# Fitting a minibinder to a mixed polar and nonpolar peptidase surface

A surface that mixes charges, hydroxyl groups and hydrocarbon poses a chemical problem: a binder must cover the nonpolar parts while replacing the water around any polar groups it buries. The target here, a peptidase M15A C-terminal domain-containing protein from an Ignavibacteriales bacterium, presents such a surface to a 92-residue minibinder. All structures and binding effects described here are computed, not measured.

Target sequence: MLENLKNKLDYYKITNFTIDEITMGRIIPEQLLWNILPTIRVLQELRSKYDKPIFIESSYRSPSYNKLVKGKKKSLHLDFNAFDFTVKDKEDLTSLFLQLDIWDKEYHFQFLPKAGSMGIGFYENRFIHLDTRATLKRISPARW

Starting binder sequence: MTEVEKKAKELVDEAFKIKDNIELAKKFNRTLDSLDINGEKEVAKLFIKKFLSRIAKLLLGSPIGFRTKDGAVFRFIDNGDPDNVEFKVERN

Predicted complex (target, then binder):
Amino acid sequence: MLENLKNKLDYYKITNFTIDEITMGRIIPEQLLWNILPTIRVLQELRSKYDKPIFIESSYRSPSYNKLVKGKKKSLHLDFNAFDFTVKDKEDLTSLFLQLDIWDKEYHFQFLPKAGSMGIGFYENRFIHLDTRATLKRISPARW
Amino acid sequence: MTEVEKKAKELVDEAFKIKDNIELAKKFNRTLDSLDINGEKEVAKLFIKKFLSRIAKLLLGSPIGFRTKDGAVFRFIDNGDPDNVEFKVERN
Repeated sequence: MLENLKNKLDYYKITNFTIDEITMGRIIPEQLLWNILPTIRVLQELRSKYDKPIFIESSYRSPSYNKLVKGKKKSLHLDFNAFDFTVKDKEDLTSLFLQLDIWDKEYHFQFLPKAGSMGIGFYENRFIHLDTRATLKRISPARW
Repeated sequence: MTEVEKKAKELVDEAFKIKDNIELAKKFNRTLDSLDINGEKEVAKLFIKKFLSRIAKLLLGSPIGFRTKDGAVFRFIDNGDPDNVEFKVERN
């Protein structure tokens, strides 16, 4: 199951995140496995530019789990298209958020459907939410 | 007891064979994920209720909960009734 995901990660040279980090040990429906690929490609480039560890704190949420944690009904975590991530030096999160926003506006990631393909949530001093929702034909961009 | 109730109880009993709190939380997550894949929504609801009720009974008198790896925090609400335990779920 995850062997196919691992092969795609290797193909796209995702070198700073393991399959275990990306899945966080969750059991993910097979039809959703590919949905994380555009998002991890964005996160990998951010990690390379930042050149310090990025820690994934949330990825896939099952419907029952998402409801339990009071997640949004249409959360991109339900589709395995989203990461909540953080860094050691929380003050750096502001610049990481701004970098993602600039990249999205300037259409830096040509593998995404259009400029403004990403959902980005900024939780000051805690974490950033990142998704590539346009790849799933969701209303984009989104910021919060 | 119904078949749904029997299954939920069995899953909770199986989970609590695990004594390590981190591994117990992982088992909770994976059990819930599997139930959703199998479309067993009612079992999942009862599993959550019974699991958290058992956690609350183990932790009564303590201002504690547990944190999942993805940052959700389960906190027990002490309403004075150990037979009707309430939970607050927060994101960190």

Each step mutates the running best and is compared with it. Target residues are labelled as such, and all others belong to the binder.

## Step 1: p.Val89Ile

In the third strand, p.Val89Ile is predicted to be beneficial and is carried forward. The starting design cannot be placed reliably on the target, whereas this variant docks with Ile89 against target Leu68 and Val69. The extra carbon plausibly helps it reach this nonpolar helical patch.

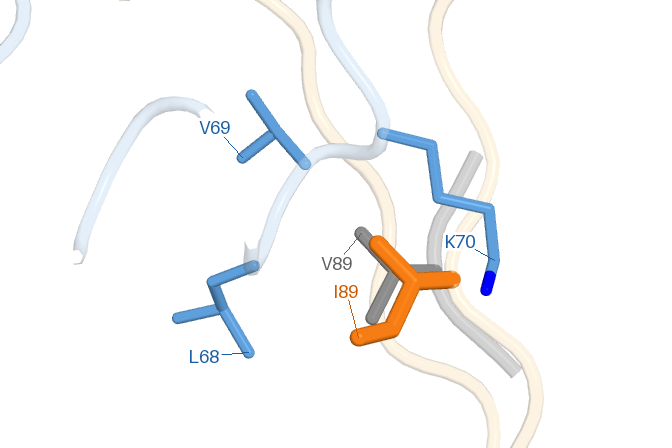
The p.Val89Ile site with target Leu68, Val69 and Lys70, showing the old side chain in gray, the new in orange and target residues in blue. Only one of the repeated predictions is pictured each time, with dashes for its possible hydrogen bonds; a bond that most other predictions lack is treated as absent in the text.

## Step 2: p.Asn29Leu

The second-helix mutation p.Asn29Leu is computed to be strongly unfavorable. Asn29 rests against target Arg26, and with leucine no dependable binding mode remains. That contact alone does not explain so large a loss.

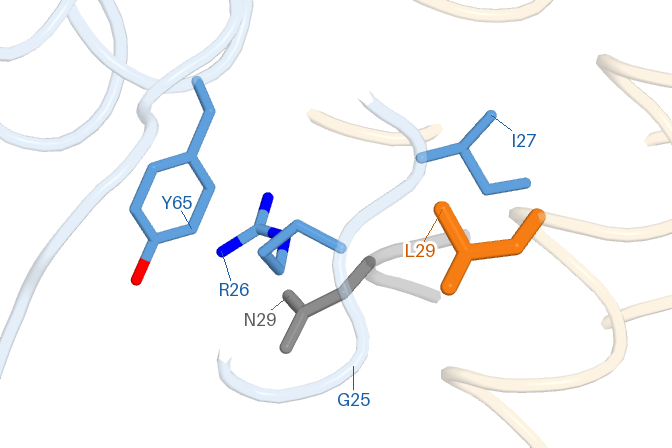
The p.Asn29Leu variant overlaid on the earlier pose, with target Gly25, Arg26, Ile27 and Tyr65.

## Step 3: p.Lys88Thr

For p.Lys88Thr, in the third strand, the predicted effect is neutral, and lysine stays. The binder shifts on the target, but neither side chain makes a lasting contact with it.

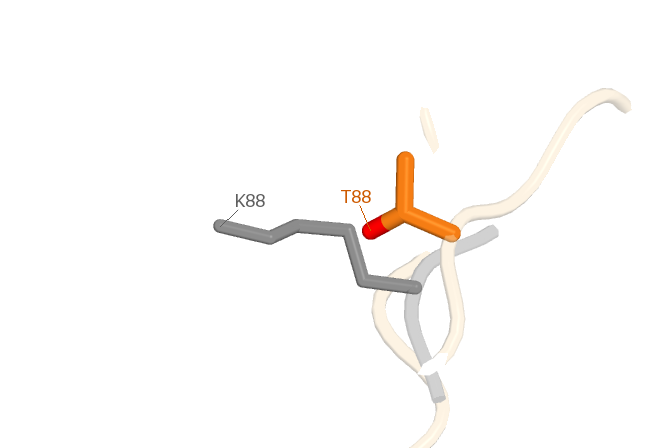
The p.Lys88Thr site, with no target residue near enough to draw.

## Step 4: p.Asp33Glu

In the second helix, p.Asp33Glu is predicted to be severely deleterious. Asp33 lies against target Arg26 and Ile27, forming a salt bridge with the former and hydrogen bonds with the latter's backbone and target Ser62. Glutamate keeps the charge, yet the complex becomes uncertain. Its extra methylene probably pushes the carboxylate out of register with these partners.

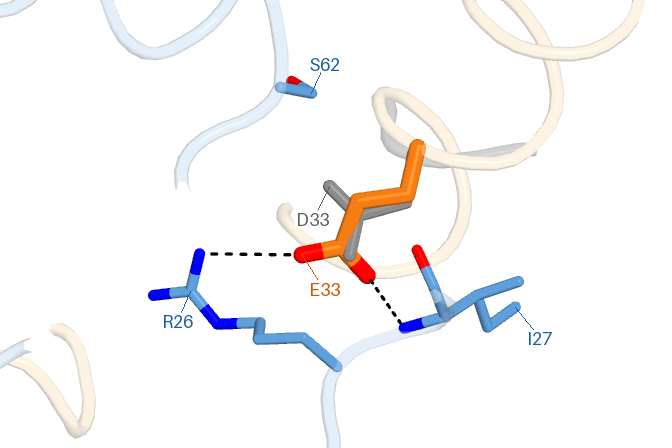
The p.Asp33Glu site with target Arg26, Ile27 and Ser62.

## Step 5: p.Asp33Asn

At the same position, p.Asp33Asn also has a large negative predicted effect. Asparagine roughly preserves the shape but cannot form the salt bridge, and again no reliable placement emerges. Together, the two replacements suggest that this site needs both negative charge and short reach.

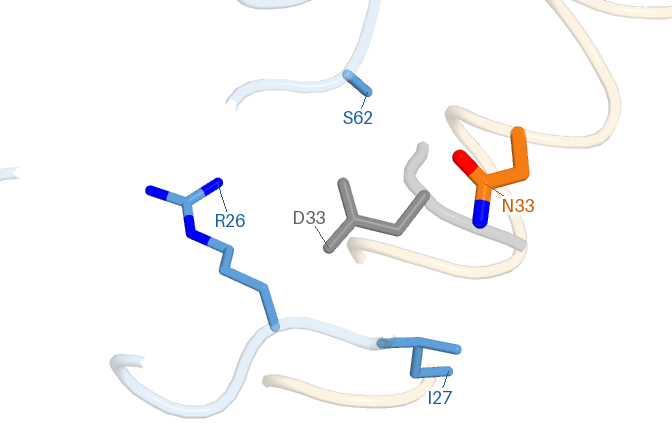
The p.Asp33Asn site with target Arg26, Ile27 and Ser62.

## Step 6: p.Ala44Ser

The third-helix mutation p.Ala44Ser is predicted to be neutral and is not kept. Alanine grazes target Ser64, while serine hydrogen-bonds to it. Elsewhere, Thr68 meets target Tyr65 and Leu32 leaves target Ser64. The new hydrogen bond may merely repay the cost of displacing water.

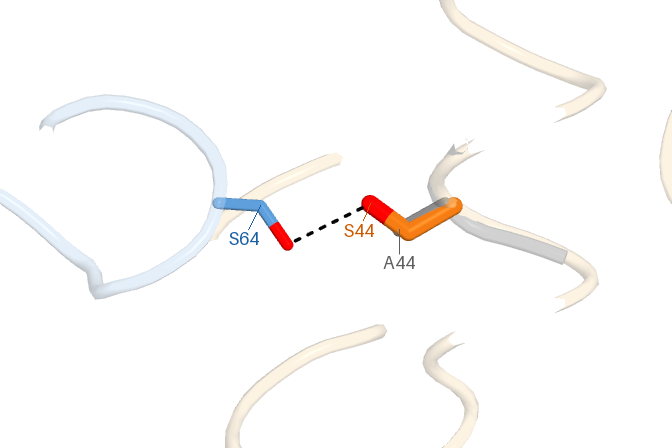
The p.Ala44Ser site with target Ser64.

## Step 7: p.Glu86Ser + p.Phe87Tyr

The pair p.Glu86Ser + p.Phe87Tyr is computed to be favorable and joins the running best. Loop position 86 has no persistent target contact before or after, while third-strand Tyr87 makes a glancing contact with target Leu68 that phenylalanine lacks. Thr68 gains packing against target Tyr65, but Leu32 loses target Ser64 and Ile89 loses target Leu68. These exchanges do not clearly explain the gain, and neither mutation can be credited alone.

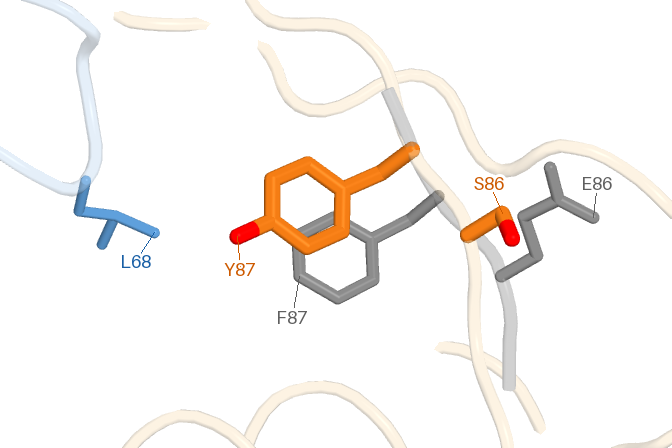
The p.Glu86Ser + p.Phe87Tyr sites with target Leu68.

## Step 8: p.Asp70Thr + p.Arg91Lys

The predicted effect of p.Asp70Thr + p.Arg91Lys is negative. Loop residue Asp70 leans on target Tyr65. Third-strand Arg91, although near the like charge of target Arg61, forms a salt bridge with target Asp84, makes a backbone hydrogen bond to target Arg126 and rests on target Phe127.

Neither replacement holds a target contact. Thr68 also loses its packing and hydrogen bond with target Tyr65, though Leu32 regains target Ser64. The losses probably outweigh that gain, but each mutation's share is unknown.

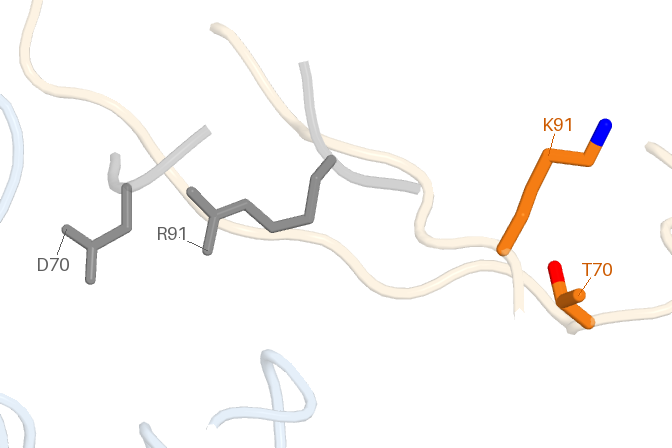
The p.Asp70Thr + p.Arg91Lys sites, with the old binder overlaid on the new pose and no target residue near enough to draw.

## Step 9: p.Asn29Leu

Made on the present running best, p.Asn29Leu is predicted to be beneficial and is retained. Leucine keeps asparagine's contact with target Arg26 and adds target Tyr65, whose ring suits a nonpolar neighbor.

Only positions 86 and 87 distinguish this background from that of step 2, where the outcome is the opposite. They may settle the binder in an orientation that accommodates leucine. A mutation's effect can therefore depend on residues far away in sequence.

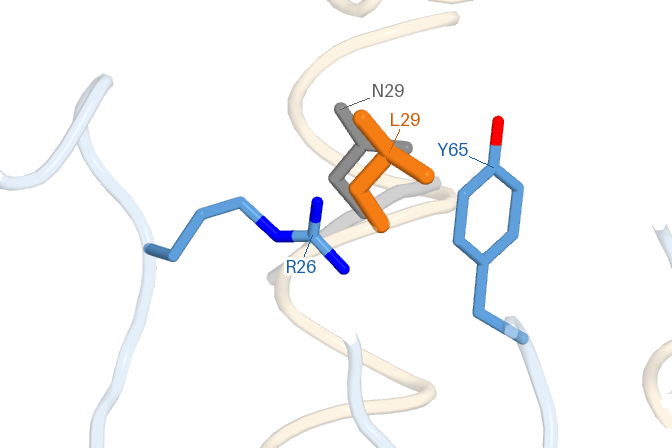
The p.Asn29Leu site with target Arg26 and Tyr65.

## Step 10: p.Lys69Pro

The loop mutation p.Lys69Pro has a positive predicted effect and is carried forward. Both residues only brush target Met24 and Glu57. Elsewhere, Asp33 gains a hydrogen bond to target Ser62, and Asn92 loses one to target Glu57. Proline restricts backbone rotation, so the benefit may come from a better-organized loop.

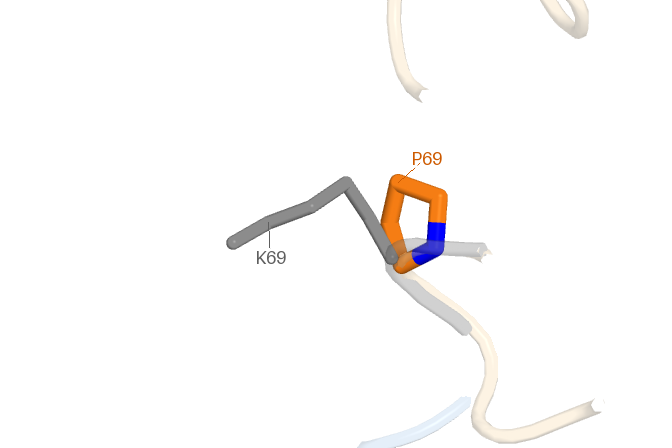
The p.Lys69Pro site, with no target residue within drawing range.

## Step 11: p.Leu60Pro

Another loop mutation, p.Leu60Pro, is computed to be neutral and is left behind. Neither residue engages the target consistently, so any stiffening here seems to matter little.

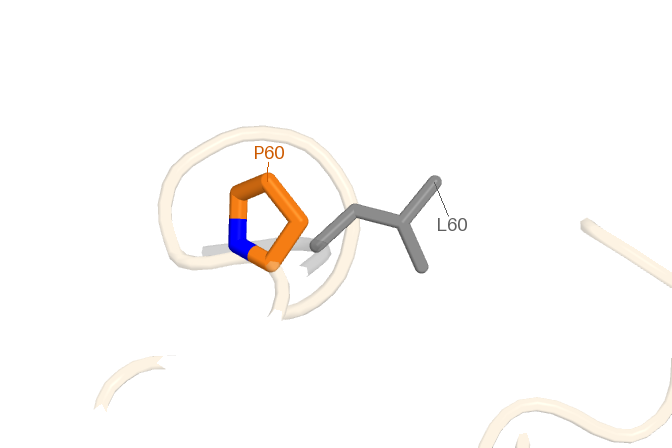
The p.Leu60Pro site, with no target residue close enough to show.

## Step 12: p.Arg30Ala + p.Ile37Tyr

In the second helix, p.Arg30Ala + p.Ile37Tyr is predicted to be deleterious. Arg30 hydrogen-bonds to the backbone of target Gly25 and lies along target Ile27, whereas alanine loses the bond and most of the packing. Tyr37 keeps isoleucine's contacts with target Ile27 and Pro29. Losing arginine is a plausible cause, but tyrosine's bulk could also contribute.

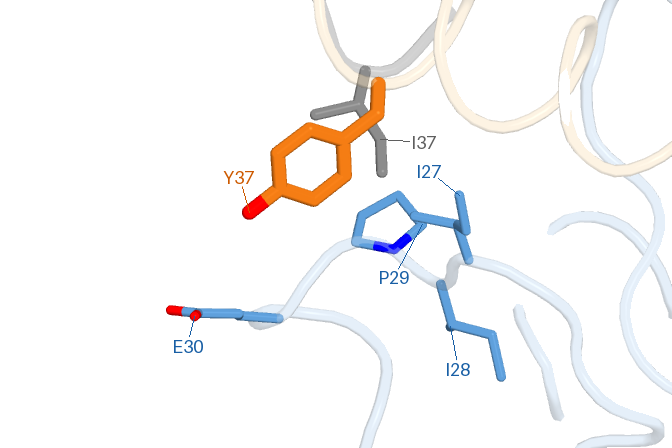
The p.Ile37Tyr site with target Ile27, Ile28, Pro29 and Glu30.

## Step 13: p.Phe74Leu

The second-strand mutation p.Phe74Leu is computed to be unfavorable. Phenylalanine sits against target Leu68, which the smaller leucine scarcely reaches. Asp70 gains a hydrogen bond to target Ser58, and Ala72 and Ile89 meet target Val69, apparently without compensating.

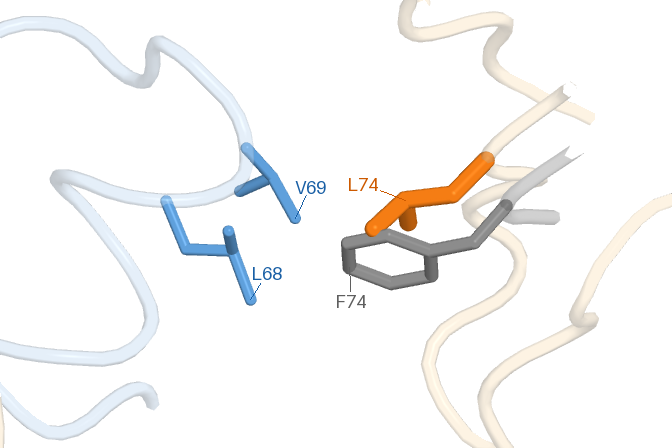
The p.Phe74Leu site with target Leu68 and Val69.

## Step 14: p.Leu32Arg

For p.Leu32Arg, in the second helix, the predicted effect is strongly negative. Leu32 nestles against target Tyr65, and the arginine variant has no well-defined docking. A long, charged side chain is probably costly to bury here.

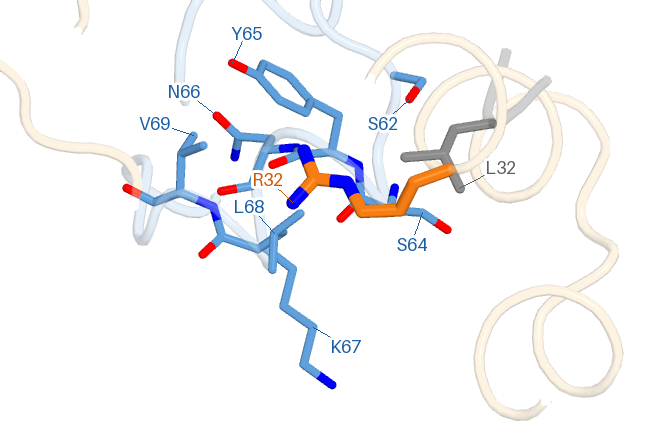
The p.Leu32Arg variant overlaid on the earlier pose, with target residues including Ser64, Tyr65 and Leu68.

## Step 15: p.Ala44Gly

In the third helix, p.Ala44Gly is predicted to be neutral, and alanine stays. Glycine gives up the faint contact with target Ser64. Since serine is also neutral, this position appears to contribute little.

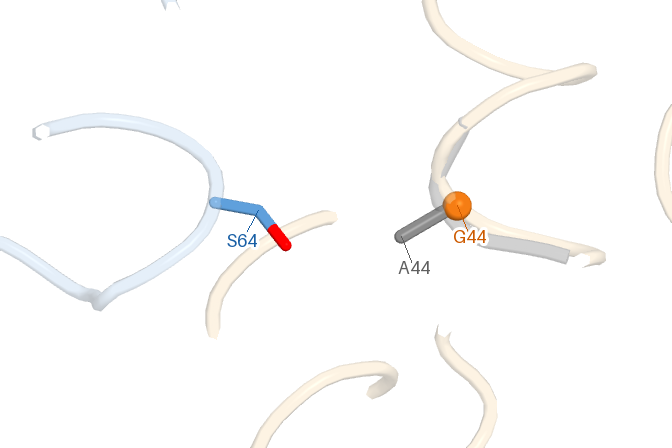
The p.Ala44Gly site with target Ser64.

## Step 16: p.Ile37Val

The computed effect of p.Ile37Val is neutral, leaving the running best unchanged. Valine keeps isoleucine's contact with target Pro29 but loses target Ile27. That contact seems dispensable, perhaps because Arg30 and Asp33 also cover this target residue.

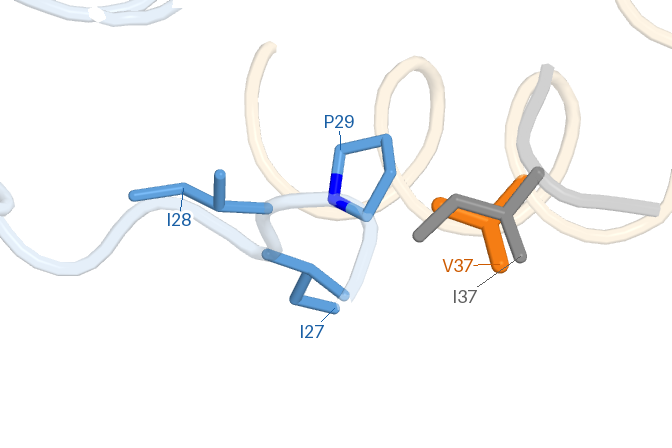
The p.Ile37Val site with target Ile27, Ile28 and Pro29.

## Step 17: p.Phe74Ile

In the second strand, p.Phe74Ile is predicted to be deleterious. Like leucine, isoleucine only skims target Leu68. Asp70 gains a hydrogen bond to target Ser58, Ile89 meets target Val69, and Arg91 forms a salt bridge with target Asp84. Both aliphatic replacements fall short despite such gains, suggesting that the ring's size or shape matters beyond hydrophobicity.

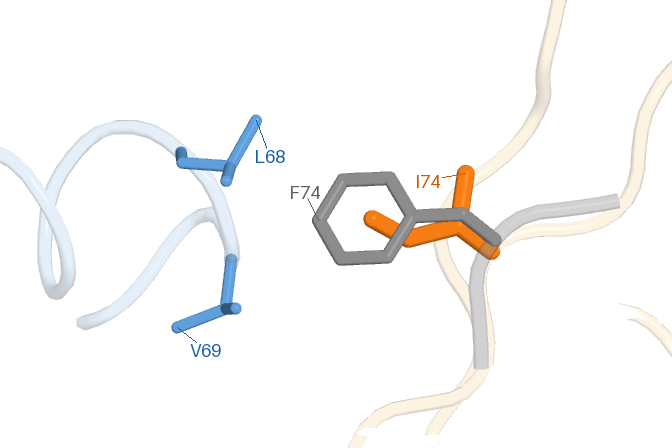
The p.Phe74Ile site with target Leu68 and Val69.

## Step 18: p.Leu29Phe + p.Leu32Phe

The second-helix pair p.Leu29Phe + p.Leu32Phe is computed to be highly unfavorable. Both leucines contact target Tyr65, and Leu29 also meets target Arg26. With two phenylalanines, the binder cannot be placed reliably. Crowding is a likely reason, though either ring or both could be responsible.

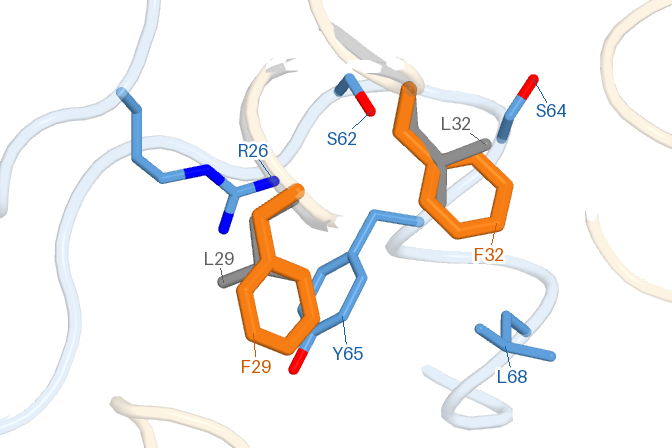
The p.Leu29Phe + p.Leu32Phe sites with target Arg26, Ser62, Ser64, Tyr65 and Leu68.

## What this target wants from a binder

The overall best carries p.Asn29Leu + p.Lys69Pro + p.Glu86Ser + p.Phe87Tyr + p.Val89Ile. It is predicted to be far better than the start, with a confidently modelled interface.

Final sequence: MTEVEKKAKELVDEAFKIKDNIELAKKFLRTLDSLDINGEKEVAKLFIKKFLSRIAKLLLGSPIGFRTPDGAVFRFIDNGDPDNVSYKIERN

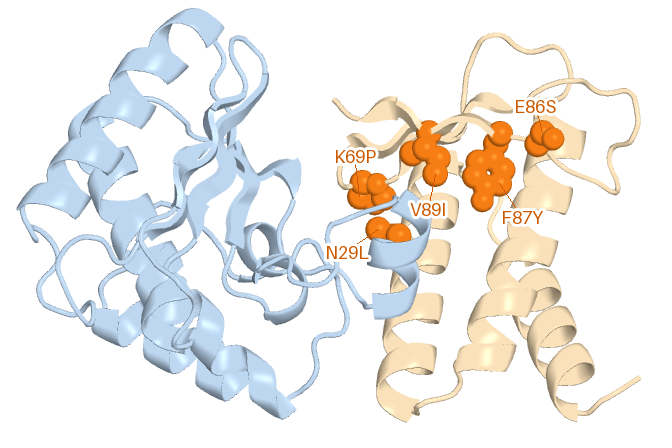
The final complex, with the target in pale blue, the binder in pale orange and side chains that differ from the start as orange spheres.

The predictions favor a polar anchor on the second helix: short, negative Asp33 facing target Arg26, Ile27 and Ser62. Beside it, Arg30 reaches the backbone of target Gly25, and the untested Asp36 hydrogen-bonds to target Ser62 and Ser64. Either isoleucine or valine at position 37 covers target Pro29.

Against the target's helix, they favor well-sized nonpolar groups. Leu29 and Leu32 meet target Tyr65, with Leu29 helping only once Ser86 and Tyr87 are present. Aromatic Phe74 covers target Leu68 alongside the untested Phe28 and Ile48. Thr68 and Asp70, flanking the favored Pro69, hydrogen-bond to target Tyr65. Near the chain's end, Arg91 rests on target Val69, and Asn92 makes a backbone hydrogen bond to target Arg126.

The predictions disfavor lengthening or neutralizing Asp33, placing arginine at position 32, enlarging Leu29 and Leu32 together, and swapping Phe74 for a smaller aliphatic residue. They also disfavor p.Arg30Ala + p.Ile37Tyr and p.Asp70Thr + p.Arg91Lys, both of which remove an arginine's polar contacts with the target.